# Editing a minibinder against a Streptomyces GPP34 family phosphoprotein

The surface this binder covers has two kinds of chemistry. A pair of strands and the turn between them expose hydrophobic side chains, and beside them lies a basic region rich in arginine and lysine. The target is a GPP34 family phosphoprotein from an unclassified Streptomyces, and the binder is a three-helix protein of 63 residues.

Target sequence: MELTLAEELLLLSRNEQSGRLAAGEAVSFGVAGAVLMELALDGRIGVRDNRLVALDGGSGALAVRQAGPAAEELWKRIREQRRPRRAARWVGSARNDKAYQKVRTGLRDRGIVHAERHRVLGLFPATRWTEADPVPGVEIRDRVARAVSGGDADERTVALVLLVDASELSTRVFPRIDRRTRKDRLRKFAAGPWASEPVGEAVRAVTKGVTGALSSARAAQAANN

Starting binder: DDDTDVDRATLENIVRIWIKGEDDIDDEEERERAMRGYFELASRKYGISYNAFLRAYRRLKRQ

Folding the sequences together gives this model.
Amino acid sequence: MELTLAEELLLLSRNEQSGRLAAGEAVSFGVAGAVLMELALDGRIGVRDNRLVALDGGSGALAVRQAGPAAEELWKRIREQRRPRRAARWVGSARNDKAYQKVRTGLRDRGIVHAERHRVLGLFPATRWTEADPVPGVEIRDRVARAVSGGDADERTVALVLLVDASELSTRVFPRIDRRTRKDRLRKFAAGPWASEPVGEAVRAVTKGVTGALSSARAAQAANN
Amino acid sequence: DDDTDVDRATLENIVRIWIKGEDDIDDEEERERAMRGYFELASRKYGISYNAFLRAYRRLKRQ
Repeated sequence: MELTLAEELLLLSRNEQSGRLAAGEAVSFGVAGAVLMELALDGRIGVRDNRLVALDGGSGALAVRQAGPAAEELWKRIREQRRPRRAARWVGSARNDKAYQKVRTGLRDRGIVHAERHRVLGLFPATRWTEADPVPGVEIRDRVARAVSGGDADERTVALVLLVDASELSTRVFPRIDRRTRKDRLRKFAAGPWASEPVGEAVRAVTKGVTGALSSARAAQAANN
Repeated sequence: DDDTDVDRATLENIVRIWIKGEDDIDDEEERERAMRGYFELASRKYGISYNAFLRAYRRLKRQ
């Protein structure tokens, strides 16, 4: 099954007991960041002076279907931006353009999650979003758990683990791995052989962009409330 | 702060009903719409101002 990073992150976010997808500020920024991270792994964005720039290159024959419409639209906006912007700006932009909701709806349209209408307090229409089949989520979790526990990991799996951490999902995704062990493994990923490559630089920038965008949104809400 | 005719215990009970209900709403946009609809009903029935509702909401969520 071919899933985007954003789809994988959202499935990892589910509550394993109920199957309900996580919904909230941190995961919404994380999913937005995952859309941008797909471009980074594809070599379609790079870093110049700590800001993102669009690149015309891409990975091989499978890249056409991997990016999806949200990533293609975001790449075009980055390419058309006169002054390059930091990753956090683009994560915030993608979130404000409903990246989380679009990814969730896409999973529903593919039959991977269910959307069930119900009423809250007898009056207010609401939608409950749950896994239709737990197998994809279990398979993704097993893959990232092996990577965090010291197993081999490709760049895509490393990026997904970084997004889990930046989305504040680590306790849910890795309930039997303590915080110190997770952070140590993340540091080892950051020092790995691809870390000095342009792809590694872009992956780190997007990761920092997620945490930065989330922190900025929380600071703005605290100041307003 | 805004004027309200209900006592604190009644205000907090009205807000607790909302807090319990919002736990069943996963989507942020649906939750915002439902919160606004619930507030409008409470305002019309009990005369609760938005500021009083929001202050009680924030206070109870911190607990």

At the start, the binder's Ile17, Ile25, Ala34 and Tyr38 cover the target's Val120, Leu121, Phe124 and Ala126. An acidic stretch connecting the first two binder helices faces the target's Arg20, Arg95, Lys98 and Arg104, while binder Arg58, on the third helix, reaches target Asn225. All the structures and effects described here come from computational predictions of the interface, not from measurement.

## Asp3Val, Gly21Ala and Tyr38Trp

If we introduce Asp3Val, Gly21Ala and Tyr38Trp, we see tighter predicted binding. In the binder's first helix, Ala21 rests against target Leu121, which glycine only grazed. In the second, Trp38 covers target Leu121 and Phe124 as tyrosine did, but with a larger ring. Binder position 3 makes no lasting contact either way. Better burial of the hydrophobic patch is a plausible cause, though no edit is isolated. All three are carried forward.

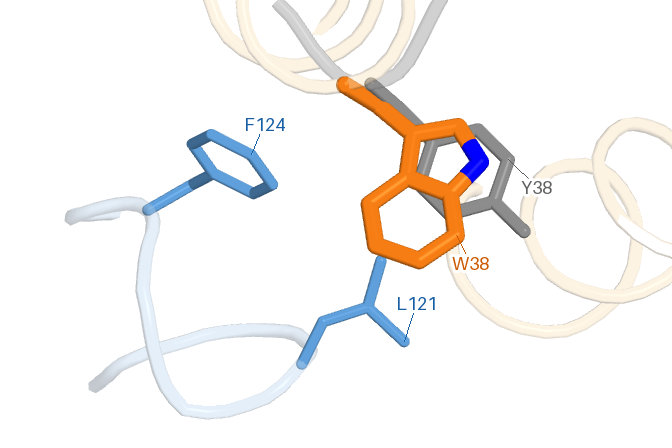
Tyr38Trp beside target Leu121 and Phe124, with the old side chain gray, the new one orange and target residues blue. These views use one predicted model apiece and draw its polar contacts as dashes; the description keeps to bonds found in a majority of the models.

## Glu28Leu and Ala34Met

Within the binder, the Glu28Leu and Ala34Met changes sharply decrease predicted affinity, and no reliable complex emerges. In the best design so far, Glu28 only brushes target Arg95, while Ala34 sits against target Phe124. Methionine may be too large for that spot on the second helix, although the leucine could also contribute. Neither edit is kept.

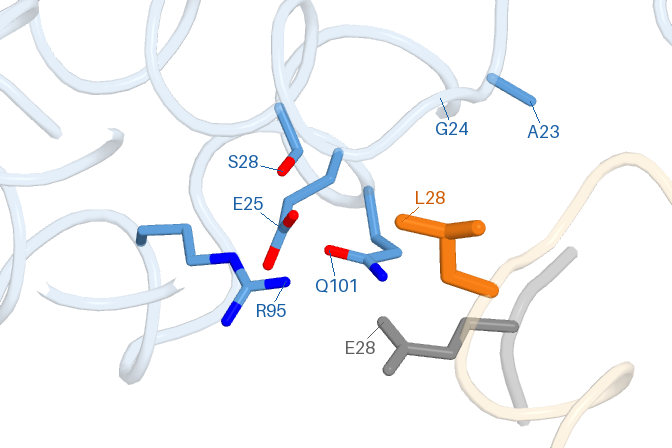
Glu28Leu, with target Ala23, Gly24, Glu25 and Arg95.

## Glu28Asp, Glu29Asp, Ala34Lys and Trp38Phe

Set the Glu28Asp, Glu29Asp, Ala34Lys and Trp38Phe candidate against the best design so far, and it is predicted to bind far more weakly, with no dependable placement. The edits shorten the acid that pairs with target Lys98, shrink the ring over the hydrophobic patch and put a long, charged side chain beside target Phe124. Crowding at binder position 34 is again one possible cause.

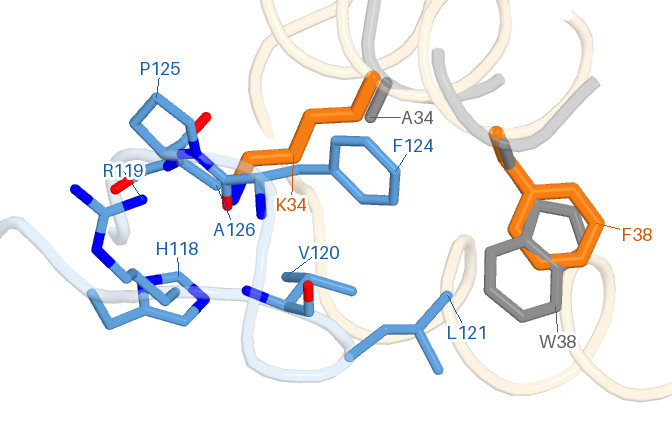
Trp38Phe and Ala34Lys laid onto the earlier design's pose, near target Leu121, Phe124 and Ala126.

## Glu29Asp, Glu30Asp and Gly37Pro

In this model, Glu29Asp, Glu30Asp and Gly37Pro appear to leave the binder worse at binding the target. Binder Asp29 loses the salt bridge to target Lys98. Asp30 still bonds to the backbone of target Thr127 but gives up the bond to its side chain. Shorter reach may be responsible, and proline may also strain the second helix. Contacts with target Leu121 and Arg104 thin out as well.

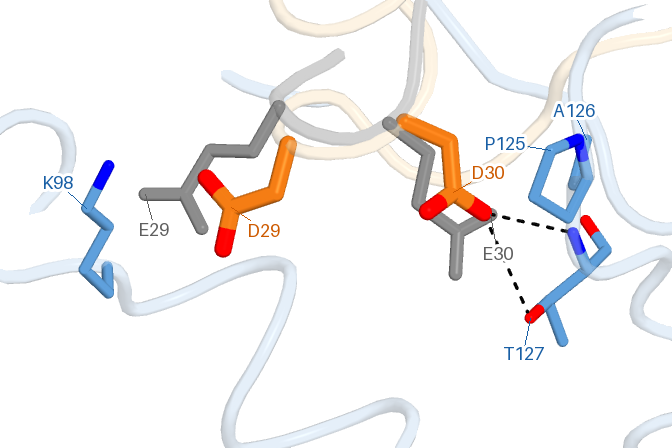
Glu30Asp and Glu29Asp, with target Lys98, Ala126 and Thr127.

## Ile17Trp, Ala21Ser, Asp23Arg and Glu28Asp

In the Ile17Trp, Ala21Ser, Asp23Arg and Glu28Asp candidate, the binder's predicted hold on the target is weaker. Binder positions 17 and 21 still meet target Leu121, and Arg23 keeps the backbone bond to target Arg20, though Asp27 stops leaning on target Arg104. These modest changes explain little. Perhaps serine suits a hydrophobic neighbour poorly, or arginine is unwelcome near a basic surface.

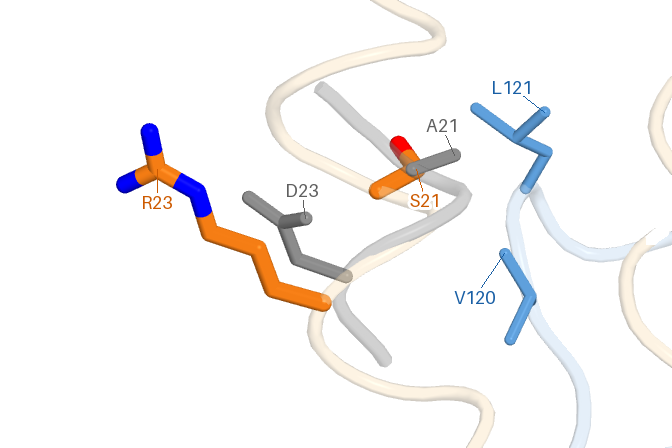
Ala21Ser and Asp23Arg, with target Val120 and Leu121.

## Asp26Trp and Glu30Thr

If we introduce Asp26Trp and Glu30Thr, we see much looser predicted binding, with no settled arrangement. Asp26, in the binder's connecting loop, normally forms a salt bridge with target Arg20 and bonds to the backbone of target Trp129, while Glu30 holds target Thr127. Tryptophan lacks the charge and threonine the reach, so both attachments probably suffer.

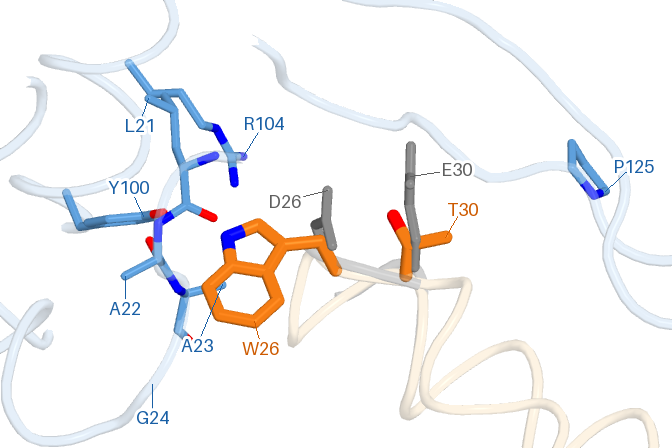
Asp26Trp and Glu30Thr laid onto the earlier design's pose, near target Leu21, Tyr100, Arg104 and Pro125.

## Glu28Met and Glu29Asp

Within the binder, the Glu28Met and Glu29Asp changes increase predicted affinity. At the start of the second helix, Met28 lies against target Ala23, Gly24 and Glu25, where glutamate merely skimmed target Arg95. Asp29 keeps the salt bridge to target Lys98 this time. Binder Asp26 gains a main-chain hydrogen bond with target Thr127 and contact with target Arg128, and binder Trp18 replaces Ile17 against target Leu121.

Trading an underused charge for flexible nonpolar packing may seat the loop better, though the edits are not separated. Both are carried forward.

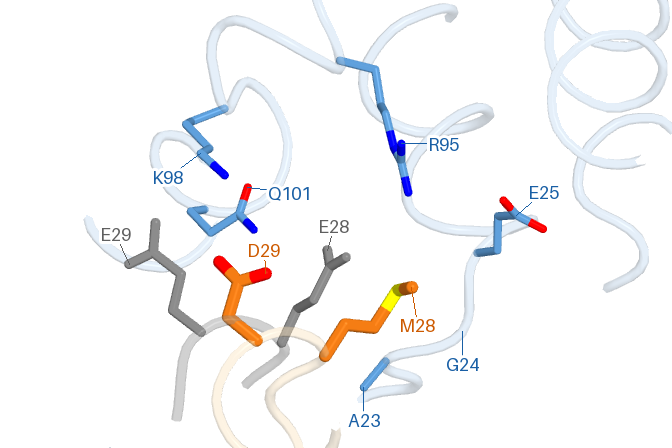
Glu28Met and Glu29Asp, with target Ala23, Gly24, Glu25 and Lys98.

## Trp18Tyr and Arg58Tyr

Compare the Trp18Tyr and Arg58Tyr candidate with the best design so far, and they are predicted to bind about equally. Binder Tyr18 mostly withdraws from target Leu121, and Tyr58 touches target Asn225 without arginine's hydrogen bond. Binder Glu30 gains packing against target Thr127. The losses seem either minor or compensated, and the edits are not adopted here.

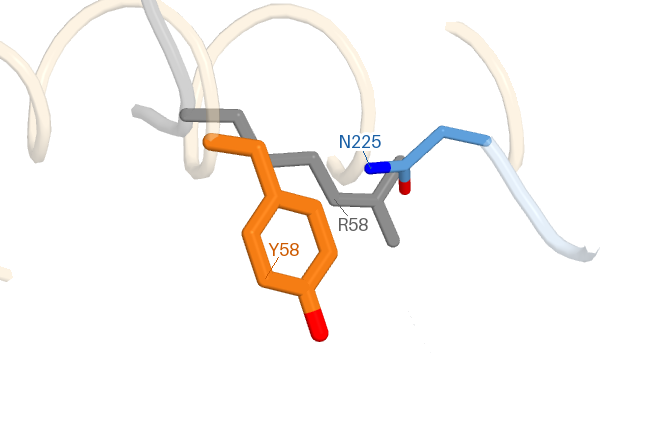
Arg58Tyr beside target Asn225.

## Asp23Ala, Glu30Arg, Ala34Leu and Arg58Gln

In this model, Asp23Ala, Glu30Arg, Ala34Leu and Arg58Gln appear to leave the binder far worse at binding, and its position becomes uncertain. Glu30Arg reverses the charge of the residue bonded to target Thr127, and Ala34Leu adds bulk against target Phe124. Either could disrupt the interface, but the other edits cannot be cleared.

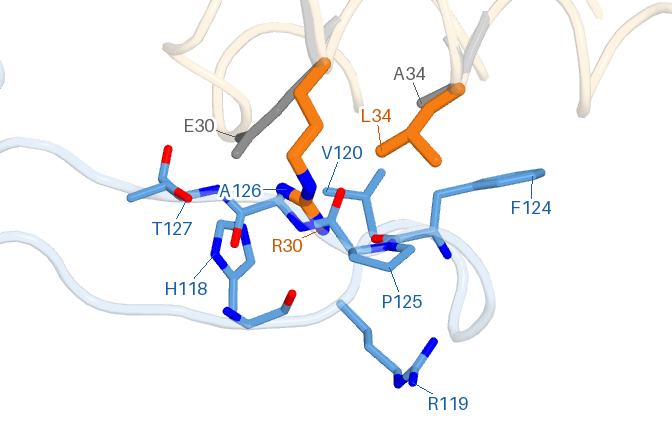
Glu30Arg and Ala34Leu laid onto the earlier design's pose, near target Phe124, Ala126 and Thr127.

## Asp26Glu and Gly37Ala

In the Asp26Glu and Gly37Ala candidate, the binder's predicted hold is much weaker, and no convincing complex forms. Binder Asp26 fits among target Arg20, Thr127, Arg128 and Trp129. Glutamate preserves the charge, so its extra length may be the problem. However, alanine also adds a methyl group where binder Gly37 lies close to target Phe124.

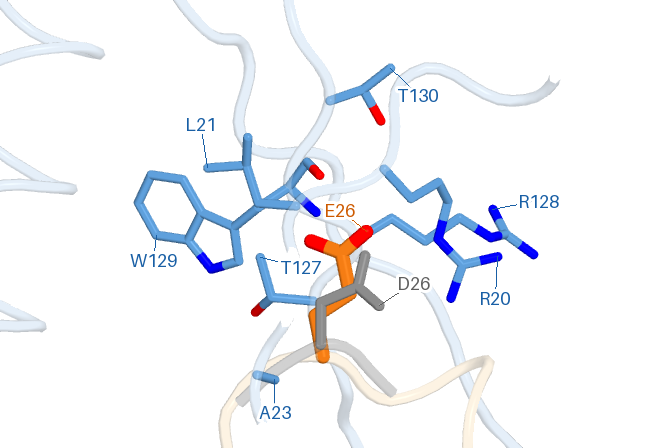
Asp26Glu laid onto the earlier design's pose, among target Arg20, Thr127, Arg128 and Trp129.

## Ala21Leu and Asp24Glu

If we introduce Ala21Leu and Asp24Glu, we see far looser modelled binding. Asp24, ending the binder's first helix, bridges target Arg20 and Arg128 and bonds through its backbone to target His118. Glu24 loses all of this and lies against target Val120. Binder Leu21 meets target Val120 and Phe124 instead of target Leu121, and binder Asp26 loses its main-chain bond to target Thr127. The larger side chains seem to push the loop out of register.

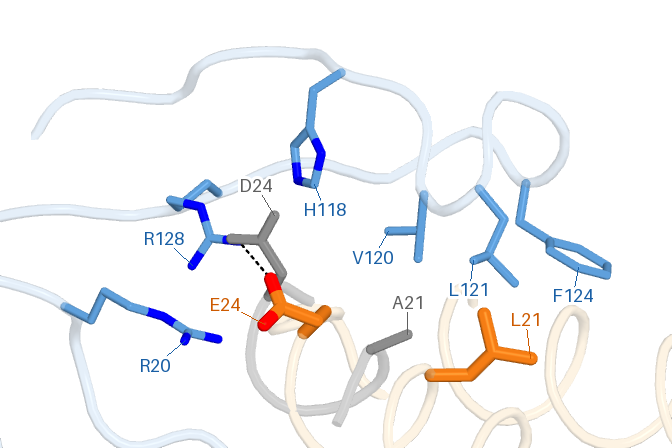
Asp24Glu and Ala21Leu, with target Arg20, His118, Val120, Phe124 and Arg128.

## Asp23Glu, Met35Arg and Arg58Tyr

Within the binder, the Asp23Glu, Met35Arg and Arg58Tyr changes leave predicted affinity essentially unaltered. Binder position 23 bonds to target Arg20 through its backbone, which glutamate can do equally well. Position 35 stays off the interface, and Tyr58 rests on target Gln221 instead of Asn225. The best design so far stands.

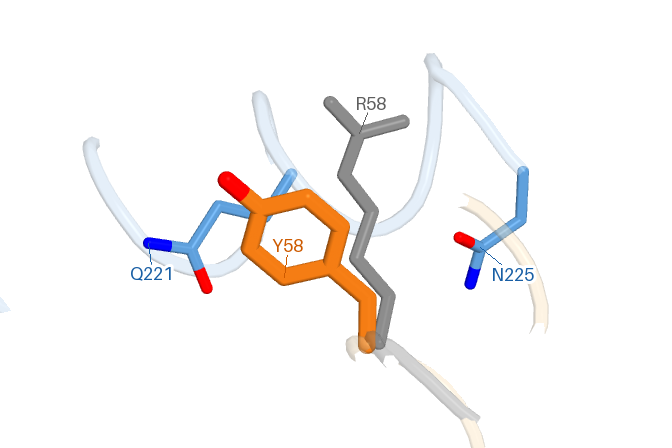
Arg58Tyr near target Gln221 and Asn225, with the old binder laid onto the new pose.

## Asp24Gln, Asp26Tyr and Trp38Met

Set the Asp24Gln, Asp26Tyr and Trp38Met candidate against the best design so far, and it is expected to bind far more weakly. The binder shifts. Its Gln24 and Tyr26 cannot form the salt bridges to target Arg20 and Arg128, although tyrosine does hydrogen-bond to the former. Met38 keeps target Phe124 but loses Leu121. Both the charged and the hydrophobic parts of the interface appear to suffer.

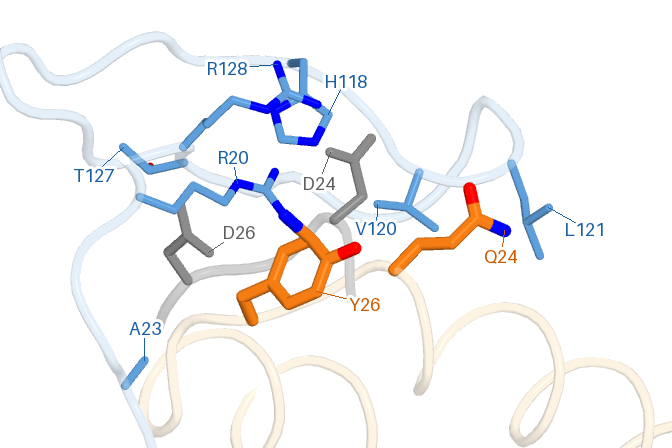
Asp26Tyr and Asp24Gln, with target Arg20, Val120, Thr127 and Arg128.

## Asp26Trp, Asp27Gln and Arg58Tyr

In this model, Asp26Trp, Asp27Gln and Arg58Tyr appear to leave the binder much worse at binding, with no trustworthy placement. Besides replacing binder Asp26, the candidate removes the charge that pairs Asp27 with target Arg104. Since Tyr58 has been tolerated in other candidates, the loop edits are the likelier cause.

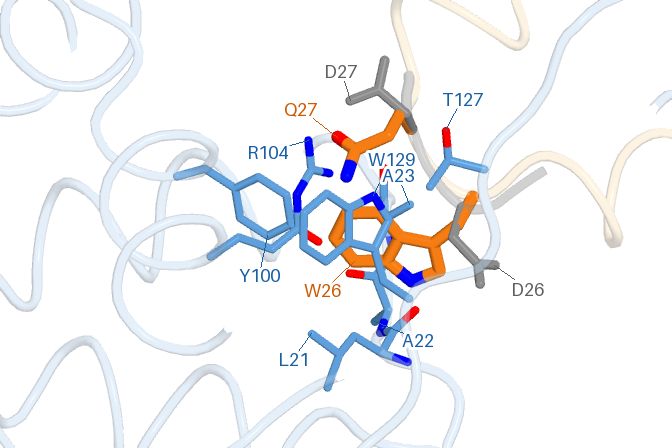
Asp26Trp and Asp27Gln laid onto the earlier design's pose, near target Arg104, Thr127 and Trp129.

## Met28Glu, Gly37Ala and Glu40Leu

In the Met28Glu, Gly37Ala and Glu40Leu candidate, the binder's computed hold is far weaker. Glu28 gains a salt bridge to target Arg95 but abandons target Ala23, Gly24 and Glu25. Binder Asp26 loses its main-chain bond to target Thr127, and Arg58 its hydrogen bond to target Asn225. New packing of binder Ala37 on target Phe124 and Trp38 on target Leu123 does not compensate, and Leu40 stays off the interface. This supports a role for Met28 without isolating it.

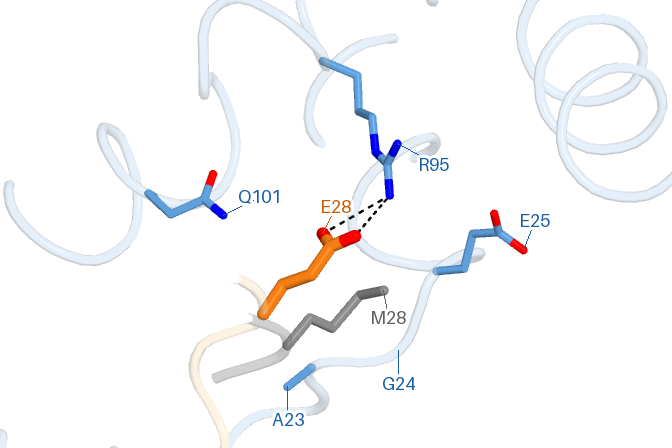
Met28Glu, with target Ala23, Gly24, Glu25 and Arg95.

## Ala21His, Asp26Ala, Arg31Met and Arg58Ile

If we introduce Ala21His, Asp26Ala, Arg31Met and Arg58Ile, we see much looser predicted binding and no well-defined complex. Losing the Asp26 carboxylate beside target Arg20 is a natural suspect. Histidine may also crowd target Leu121, and isoleucine cannot supply a side-chain hydrogen bond to target Asn225. Binder Arg31 had only a glancing contact with target Ala23.

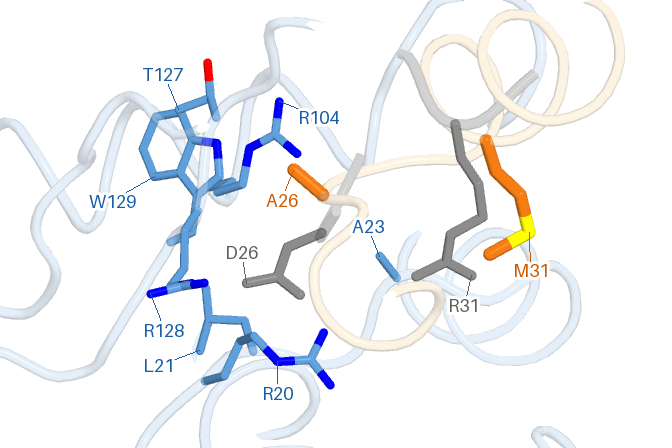
Asp26Ala and Arg31Met, with target Arg20, Ala23, Thr127 and Trp129.

## Trp18Tyr, Met35Arg, Ala42Gln and Arg58Tyr

Within the binder, the Trp18Tyr, Met35Arg, Ala42Gln and Arg58Tyr changes increase predicted affinity. The contacts do not explain why. As in the earlier tyrosine pair, Tyr18 eases off target Leu121, Tyr58 lies against target Asn225, and Glu30 gains packing on target Thr127. Binder Arg35 and Gln42 make no persistent target contact, so they may act through the second helix itself. Only Ala42Gln is previously untried, but the combination could matter. All four are carried forward.

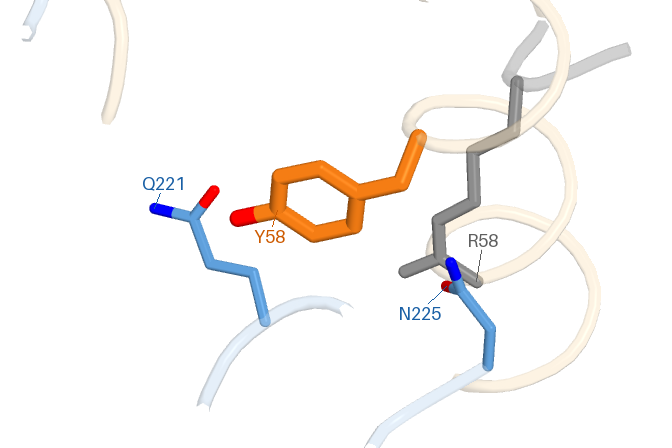
Arg58Tyr, with target Gln221 and Asn225.

## Tyr18His and Asp29Glu

Compare the Tyr18His and Asp29Glu candidate with the best design so far, and it is predicted to bind far more weakly, with no reliable placement. The old contacts offer little explanation: binder Tyr18 hardly reaches target Leu121, and Glu29 paired with target Lys98 in earlier designs just as Asp29 does. Histidine may disturb the binder's own packing, or glutamate may fit poorly in this newer background. Neither edit is kept.

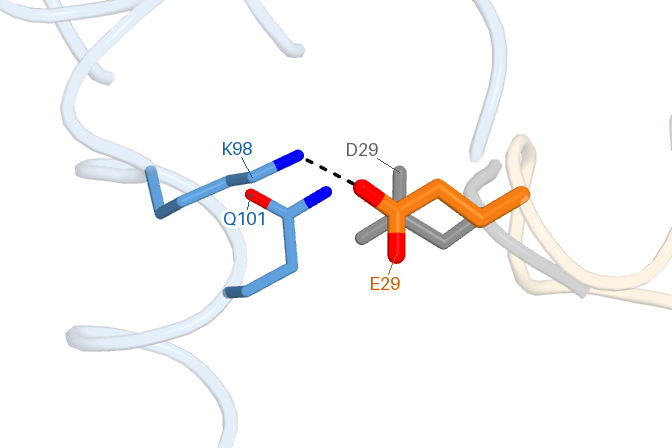
Asp29Glu, with target Lys98 and Gln101.

## The final design and what the target wants

The best design overall carries Asp3Val, Trp18Tyr, Gly21Ala, Glu28Met, Glu29Asp, Met35Arg, Tyr38Trp, Ala42Gln and Arg58Tyr, and is predicted to bind far better than the start.

Final binder: DDVTDVDRATLENIVRIYIKAEDDIDDMDERERARRGWFELQSRKYGISYNAFLRAYYRLKRQ

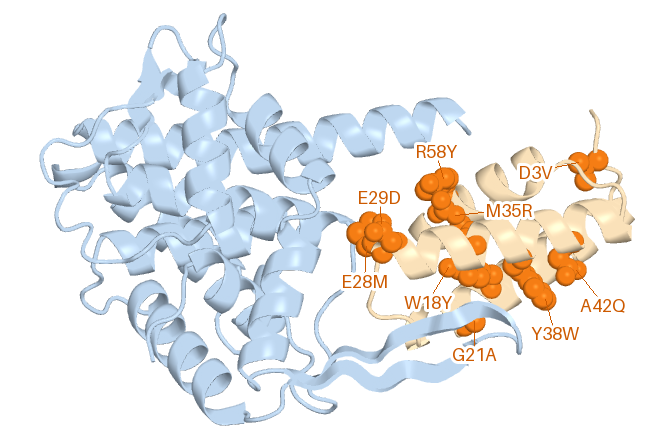
The final complex, with the target pale blue, the binder pale orange and side chains that differ from the start as orange spheres.

The predictions favor a closely fitted acidic segment across the target's basic region. Binder Asp24 pairs with target Arg20 and Arg128, Asp26 joins target Arg20 to the strand from Thr127 to Trp129, and Glu30 hydrogen-bonds to target Thr127. Binder Asp27 and Asp29 meet target Arg104 and Lys98, respectively. Length seems to matter along with charge: every candidate altering binder position 24, 26 or 30 fares worse, even with one acid swapped for the other, though always alongside other edits.

Around that segment, the predictions favor nonpolar side chains sized to their sites. Binder Ala21, Ile25, Ala34 and Trp38 cover the target's hydrophobic patch, and Met28 lies along target Ala23 to Glu25. Binder positions 35 and 58 are more forgiving, and position 23 appears to accept either acid.

The predictions argue against bulk at binder positions 21 and 34, replacing Gly37, or removing the loop's negative charges. They also favor judging each contact in context, since a candidate can gain a salt bridge and extra packing and still fare much worse.